Nanobody design against MJ0769

Target, the uncharacterized protein MJ0769 from Methanocaldococcus jannaschii: MIEIKISKIPRWDEINKIVKLREKDLVLLKLPKSVYEHPKMAYKLEYLKKKGIFIEVENAKRGRKRKVDDETVKKIHELIIEGYSVREIGNILGIGKSTVWDYAKDCIKELKLERFKKLVWEYREYLINKGKYSPSLQVLFLELEATVDYDLEKAKKILEDIIKHVKEF

Starting nanobody (VHH): QLQLVESGGGLVQAGGSLRLSCTASGRPSRMGWFRQGPGKEREFVALITYYSGSTYYADSVKGRFTISRDNAKNTLYLQMNSLKSEDTAVYYCAAREGFSDGGGSYDYWGKGTRVTVSS

A model of the two together, with the target as the first chain:
Amino acid sequence: MIEIKISKIPRWDEINKIVKLREKDLVLLKLPKSVYEHPKMAYKLEYLKKKGIFIEVENAKRGRKRKVDDETVKKIHELIIEGYSVREIGNILGIGKSTVWDYAKDCIKELKLERFKKLVWEYREYLINKGKYSPSLQVLFLELEATVDYDLEKAKKILEDIIKHVKEF
Amino acid sequence: QLQLVESGGGLVQAGGSLRLSCTASGRPSRMGWFRQGPGKEREFVALITYYSGSTYYADSVKGRFTISRDNAKNTLYLQMNSLKSEDTAVYYCAAREGFSDGGGSYDYWGKGTRVTVSS
């Protein structure tokens, strides 16, 4: 098996050289997650896979050009869950927003989902404690809970409707 | 509507201390302190996270300023020690209304409290 490691998006002439090596042996292409997920790489990956090139994505623990310690990554994740933007987090931690994004992008959907679930849970508890958790609101919260894992944008709209109803009363 | 009222600003000698307070009238989720010096843009000073209670500080104030919150009183504090002339600014309390899923910005700002540090 021929193993090839790349650190950046190869040109098409380099892609064709890799494909040609498949004539000699099985080819394994190793690449970082940042290259694998890059929009400019998407069609090249499709072509490589079609030509029988095996793809191995290096472990996604870290980005490629910038390295921060695990404590700083935990702080970035905490602040995303607390509802801070990438720009705000960069300002708070004294690091570039591109660095914040590099360490958040792989799990941003999961972190935003966790934040949203905390918000929903806390808002329901608030309404219960204030005696405002009406039967009509209970139905909306049940719809939200049934939706959130499958369609976060719809669940957000349901929460907006709940908040609007509470403000009107 | 969330309303924020700052207090505790004033004139102080370099090396002195002040304690700022910010009282919220509603249910804030996240709160922080910002400041704007003469001819400068507004800058981050300190914040306390809502769920975990973690504190974060701008490098320029680390070790000198301490943020704290009294949830029972809906009050945010900023203890400012070892004040320098560079700390002269209008200090703003900022908060996000609780239960909003808005993007990562503050929705509500106080009118500010002036801190003047004389040499």

The site is mostly helical. On one side, target E78, L79, E82, E88 and I92 flank a short loop containing G83 and Y84. The binder's CDR2 hydrogen-bonds to target E78 and E82, while binder F44, L47 and Y56 cover the neighbouring hydrophobic surface. On the other side, target L119, E122, Y123 and Y126 meet F99 of the binder's CDR3. Residues are numbered sequentially along each chain, not by an antibody scheme.

Every structure and every change in binding described here is computed, and none is measured. Each candidate is made by replacing binder residues in the parent, the best design up to that point.

1. Y to W at position 50, in CDR2, is expected to enhance affinity. Both residues hydrogen-bond through the backbone to target E82, and both lie against target E122 and hydrogen-bond to it. The larger indole may cover the glutamate side chain more fully while still offering a donor, but the contacts are of the same kinds and do not explain the gain. W50 is carried forward.

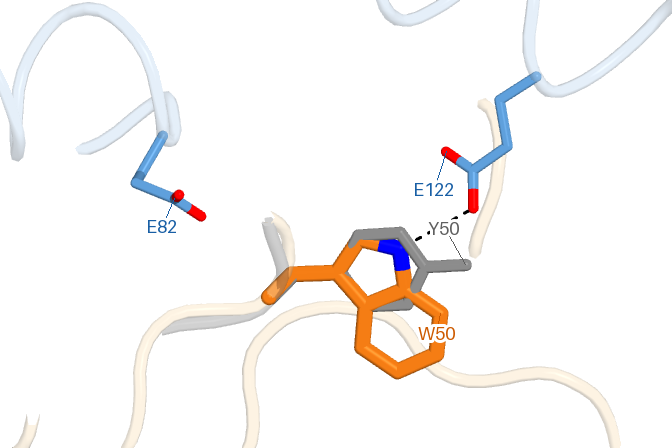
Y to W at position 50 beside target E82 and E122, with the old side chain in gray, the new one in orange and target residues in blue. The close-ups each come from a single predicted structure, whose polar contacts are dashed; the description keeps to bonds found in a majority of the models.

2. G to Y at position 104, in CDR3, gives a large predicted loss. The parent's glycine only grazes target G83, S85 and E88, and with tyrosine the binder cannot be placed reliably on the target. There may be no room for a ring here, or the loop may need a backbone shape that glycine adopts more easily. The parent stands.

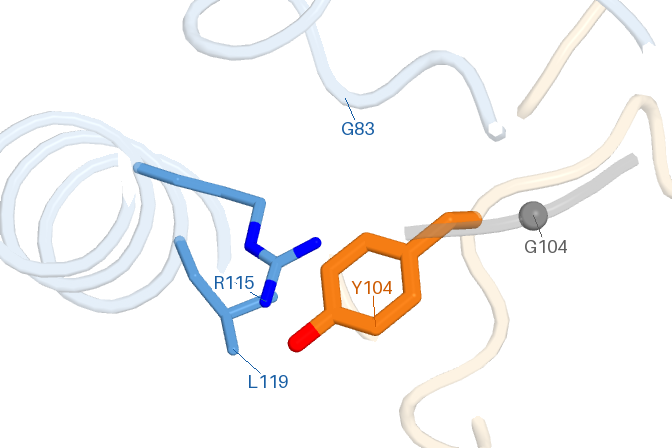
G to Y at position 104, with the old binder overlaid on the new pose and target G83, R115 and L119 drawn.

3. R to Y at position 30, in CDR1, together with S to G at position 105, in CDR3, makes a much poorer predicted binder. In the parent, binder R30 hydrogen-bonds to the backbone of target G83 and rests against target Y84, while binder S105 has only marginal contact with target E88. The candidate has no dependable binding geometry. A rigid ring may be a poor substitute for arginine's long, flexible donor, although the added glycine could also loosen CDR3. Neither replacement is kept.

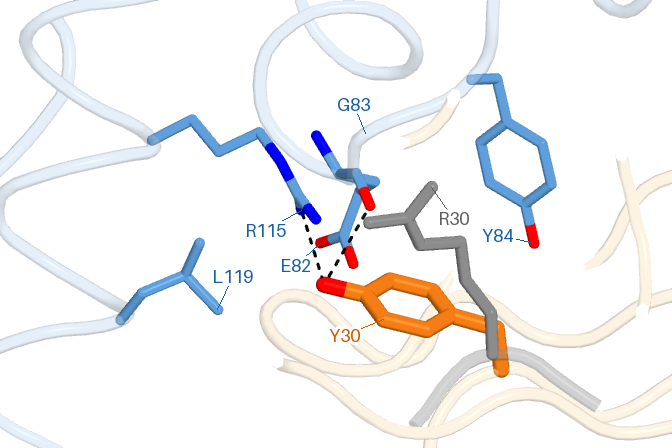
R to Y at position 30, shown with target E82, G83, Y84, R115 and L119.

4. L to M at position 47, at the edge of CDR2, is expected to reduce affinity sharply. Methionine touches target Y84 and I92 just as leucine does, so the visible differences lie elsewhere. Binder Y106 loses its hydrogen bond to target Y84 and comes against target E88, and binder F99 loses contact with target L119. Branched leucine may seat this hydrophobic patch more precisely than flexible methionine, with effects across the interface. L47 stays.

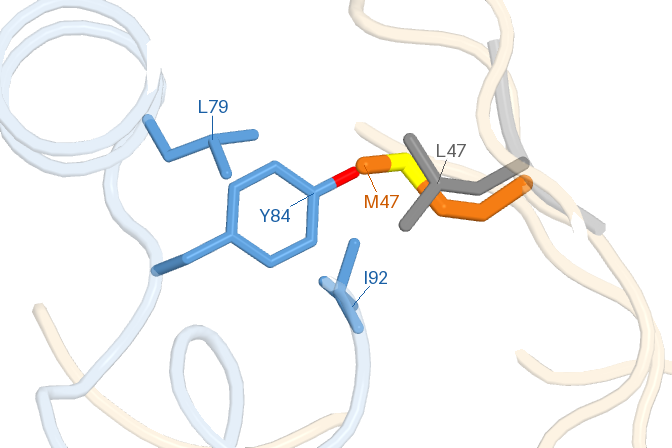
L to M at position 47, shown with target L79, Y84 and I92.

5. With R to Y at position 30 and S to Y at position 105, the candidate is predicted to bind far worse. Its placement is too uncertain to show what becomes of the parent's contacts with target G83, Y84 and E88. Candidate 3 shares Y30 and fares similarly with a very different residue at 105. That casts suspicion on Y30, though it is never tested alone. The parent is retained.

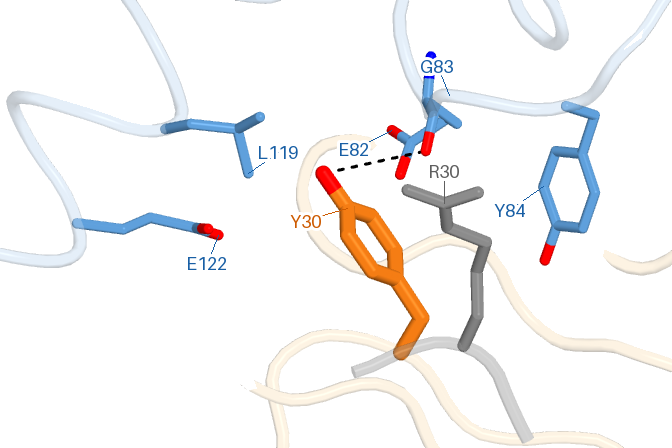
R to Y at position 30, shown with target E82, G83, Y84, L119 and E122.

6. S to D at position 105 leaves predicted binding about the same. Serine sits at the fringe of target E88, and aspartate puts a negative charge near that glutamate. Binder W50 also stops lying against target E122. The like charges appear to cost little, perhaps because solvent screens them at the rim of the interface. The replacement is not adopted.

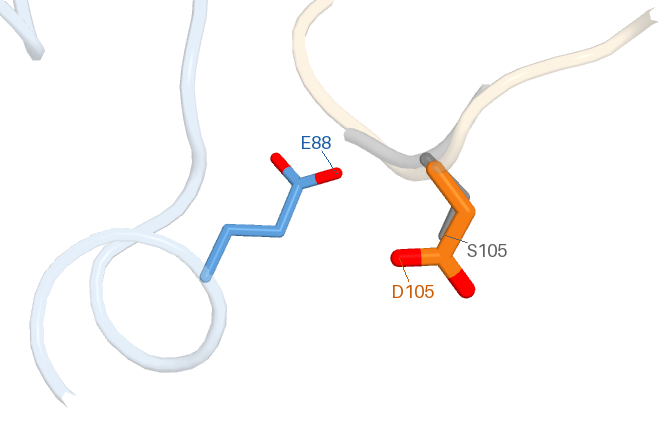
S to D at position 105, shown with target E88.

7. G to N at position 104 and Y to M at position 106, both in CDR3, are together expected to hurt binding. In the parent, binder Y106 lies against target Y84 and hydrogen-bonds to it, whereas neither new residue holds a lasting contact. Binder S52 loses a hydrogen bond to target E82, binder F99 leaves target L119, and binder D107 approaches the like-charged target E88. Binder D101 gains contact with target L159. Losing the tyrosine's ring and hydroxyl is a plausible cause, but its effect cannot be separated from that of losing the glycine. Both replacements are dropped.

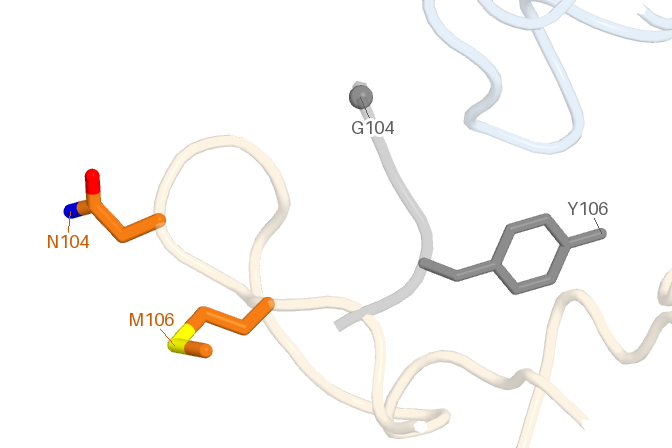
Y to M at position 106 and G to N at position 104, with the old binder overlaid on the new pose and no target residue near enough to draw.

8. A large predicted loss follows T to N at position 49, in CDR2. Threonine sits against target E82, the glutamate that binder residues 50 to 52 hold through backbone hydrogen bonds. With asparagine, the model settles on no trustworthy arrangement of the complex. The compact, branched threonine may help shape the loop around that glutamate. T49 remains.

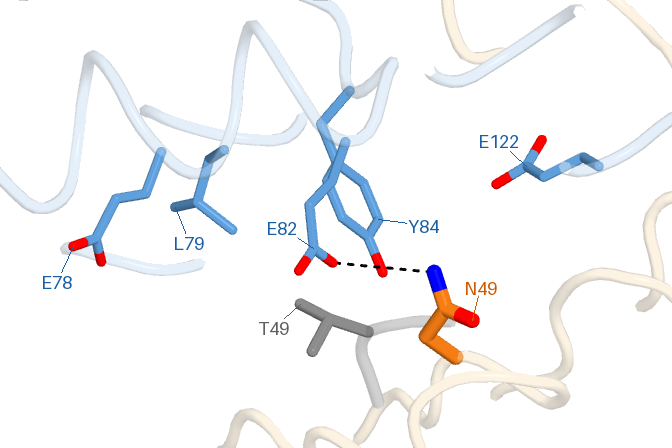
T to N at position 49, shown with target E78, L79, E82, Y84 and E122.

9. D to S at position 101, in CDR3, is expected to make little difference to affinity. Binder D101 forms salt bridges with target R115 and K156 in the starting design, but in the current parent it simply rests against target F116. Serine instead makes a backbone hydrogen bond to target R115, while binder F99 loses contact with target L119. The even trade suggests that a negative charge is not essential here. The parent keeps D101.

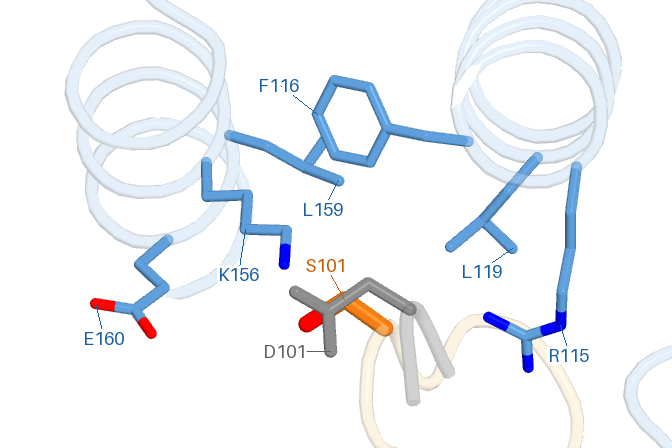
D to S at position 101, shown with target R115, F116, L119, K156, L159 and E160.

10. Y to A at position 56, just after CDR2, combined with F to L at position 99, in CDR3, is predicted to bind much worse. Binder Y56 covers target K75, L79, I92 and L93 and hydrogen-bonds to target E78. Binder F99 spans target L119, E122, Y123 and Y126. Without these rings, no reliable bound arrangement emerges. Removing so much contact surface from both sides of the site probably accounts for this, though the share of each replacement is unknown. Both aromatics stay.

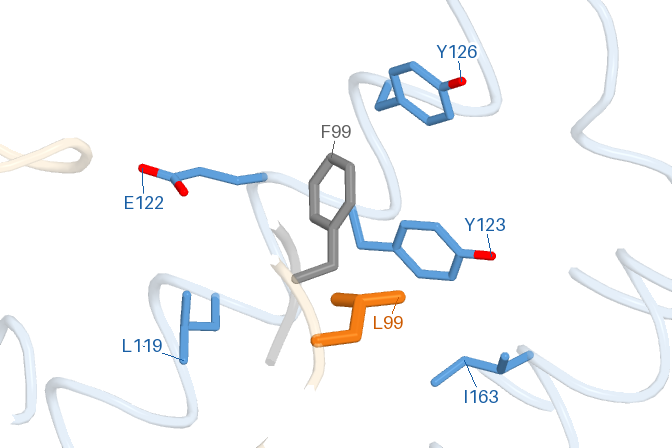
F to L at position 99, shown with target L119, E122, Y123, Y126 and I163.

11. R to P at position 30 yields a poorer predicted binder than the parent. Arginine's hydrogen bond to the target G83 backbone and its contact with target Y84 disappear, and proline makes no persistent contact of its own. Binder R96 moves against those target residues, and binder T49 gains a hydrogen bond to target E78. Meanwhile, target E122 loses its salt bridge with binder R27, its packing with binder W50 and its hydrogen bond with binder Y51. The new contacts apparently do not make up for those lost, and the parent is unchanged.

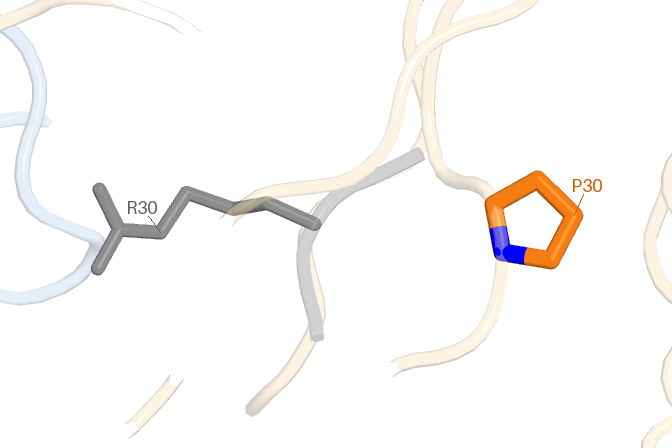
R to P at position 30, with the old binder overlaid on the new pose and no target residue within drawing range.

12. T to R at position 49 is expected to hurt binding severely. Threonine's contact with target E82 gives way to a complex too uncertain to interpret. A positive charge might seem well suited to a glutamate, but arginine is far longer than threonine. Taken with candidate 8, the result suggests that size and shape matter more here than charge or extra hydrogen-bonding groups. T49 is kept.

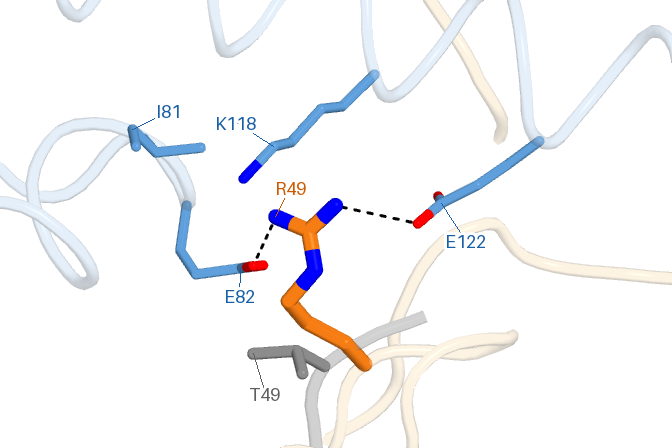
T to R at position 49, with the old binder overlaid on the new pose and target I81, E82, K118 and E122 drawn.

13. Y to F at position 51, in CDR2, and G to L at position 98, in CDR3, bring a predicted gain. Binder F51 keeps the backbone hydrogen bond to target E82 and the contacts with target E82 and K118. It gives up tyrosine's hydrogen bond to target E122 and now lies against both that residue and target L119. Binder L98 also reaches target L119, where glycine had no consistent contact. Binder W50 and F99 lose their contacts with target E122. Enclosing target L119 with nonpolar side chains from both loops plausibly outweighs these losses, though neither replacement can be credited alone. This candidate becomes the parent.

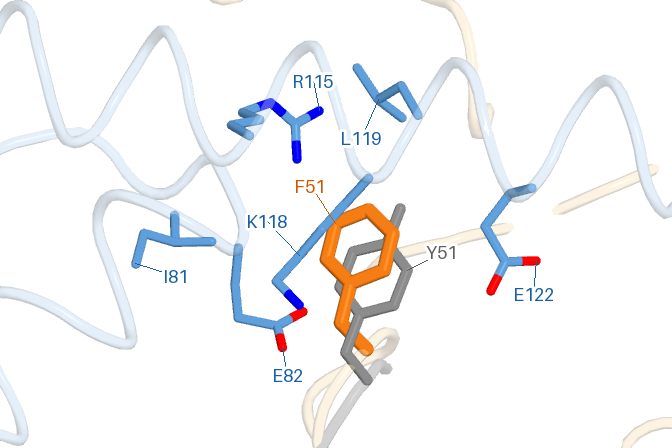
Y to F at position 51, shown with target I81, E82, R115, K118, L119 and E122.

14. R to P at position 30, now on the parent carrying F51 and L98, is predicted to bind better. In this parent, binder R30 hydrogen-bonds to the target G83 backbone, touches target G83 and Y84, and forms a salt bridge with target E88. Proline again has no lasting contact, but binder R96 takes over the hydrogen bond, the contact with target Y84 and the salt bridge. Binder R27 loses contact with target Y126. In candidate 11, R96 only leaned on the target loop without these polar bonds, so the fuller handover may explain the opposite outcome. P30 is carried forward.

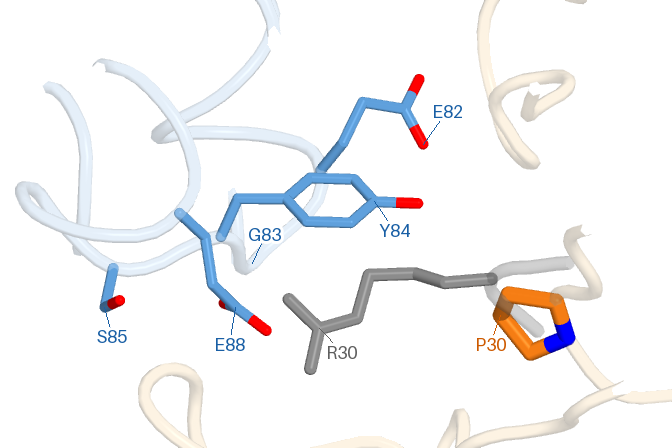
R to P at position 30, shown with target E82, G83, Y84, S85 and E88.

15. W to F at position 50, paired with L to G at position 98, is expected to reduce affinity. Binder F50 keeps the backbone hydrogen bond to target E82 and adds contact with target E122. Binder G98 trades leucine's contact with target L119 for a backbone hydrogen bond to target R115. Elsewhere, binder R27 gains a salt bridge with target E122 and contact with target Y126, and binder P30 meets target E82. However, binder S52 loses a hydrogen bond to target E82, and binder R96 and F99 draw away from target Y84 and E122, respectively. Reduced cover of target L119 may be the main cost, but the smaller ring at position 50 could contribute. Neither replacement is kept.

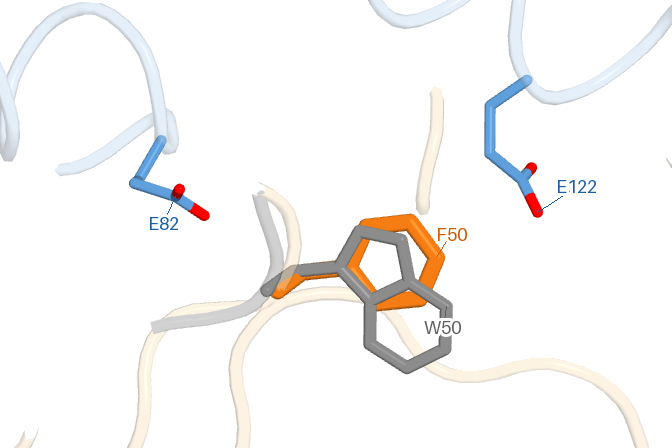
W to F at position 50, shown with target E82 and E122.

The best design overall is candidate 14, which differs from the start by P30, W50, F51 and L98. It is predicted to bind far better than the starting nanobody, and its interface is modelled with confidence.

Final sequence: QLQLVESGGGLVQAGGSLRLSCTASGRPSPMGWFRQGPGKEREFVALITWFSGSTYYADSVKGRFTISRDNAKNTLYLQMNSLKSEDTAVYYCAARELFSDGGGSYDYWGKGTRVTVSS

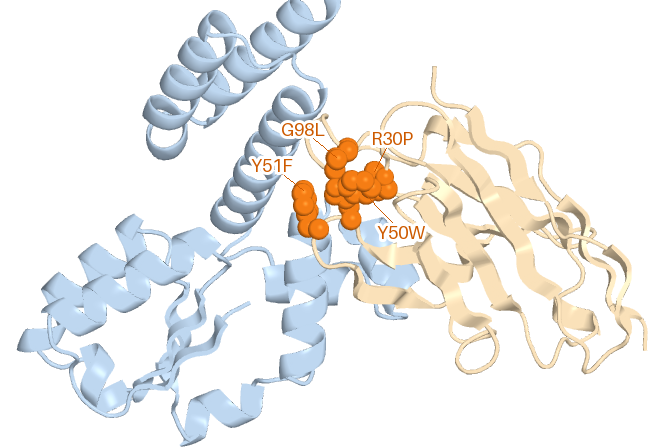
The whole final complex, with the target in pale blue, the binder in pale orange and the side chains that differ from the start as orange spheres.

The predictions favor a binder that meets target E78 and E82 with hydrogen bonds, supplied by the backbone of binder positions 50 to 52 and by binder S52, S54 and Y56. Within CDR2, they prefer compact threonine at 49 and tryptophan over tyrosine at 50. The neighbouring hydrophobic patch, around target L79, Y84 and I92, is covered by binder F44, L47 and Y56, with leucine strongly preferred to methionine at 47.

Around target L119, the predictions favor the nonpolar combination of binder F51 and L98, with an aromatic at binder position 99 against target E122 and Y123. At target G83, Y84 and E88, they favor an arginine that can bond to both the backbone and the glutamate, supported by binder Y106. That arginine can come from binder position 30 or 96, but proline at 30 is expected to help only in the background containing F51 and L98.

The modelled results argue against asparagine or arginine at binder position 49, methionine at 47, tyrosine at 104 and probably tyrosine at 30. They also disfavor shrinking Y56 and F99 together, or replacing G104 and Y106 together. Binder positions 101 and 105 each tolerate an exchange between serine and aspartate, with no predicted gain.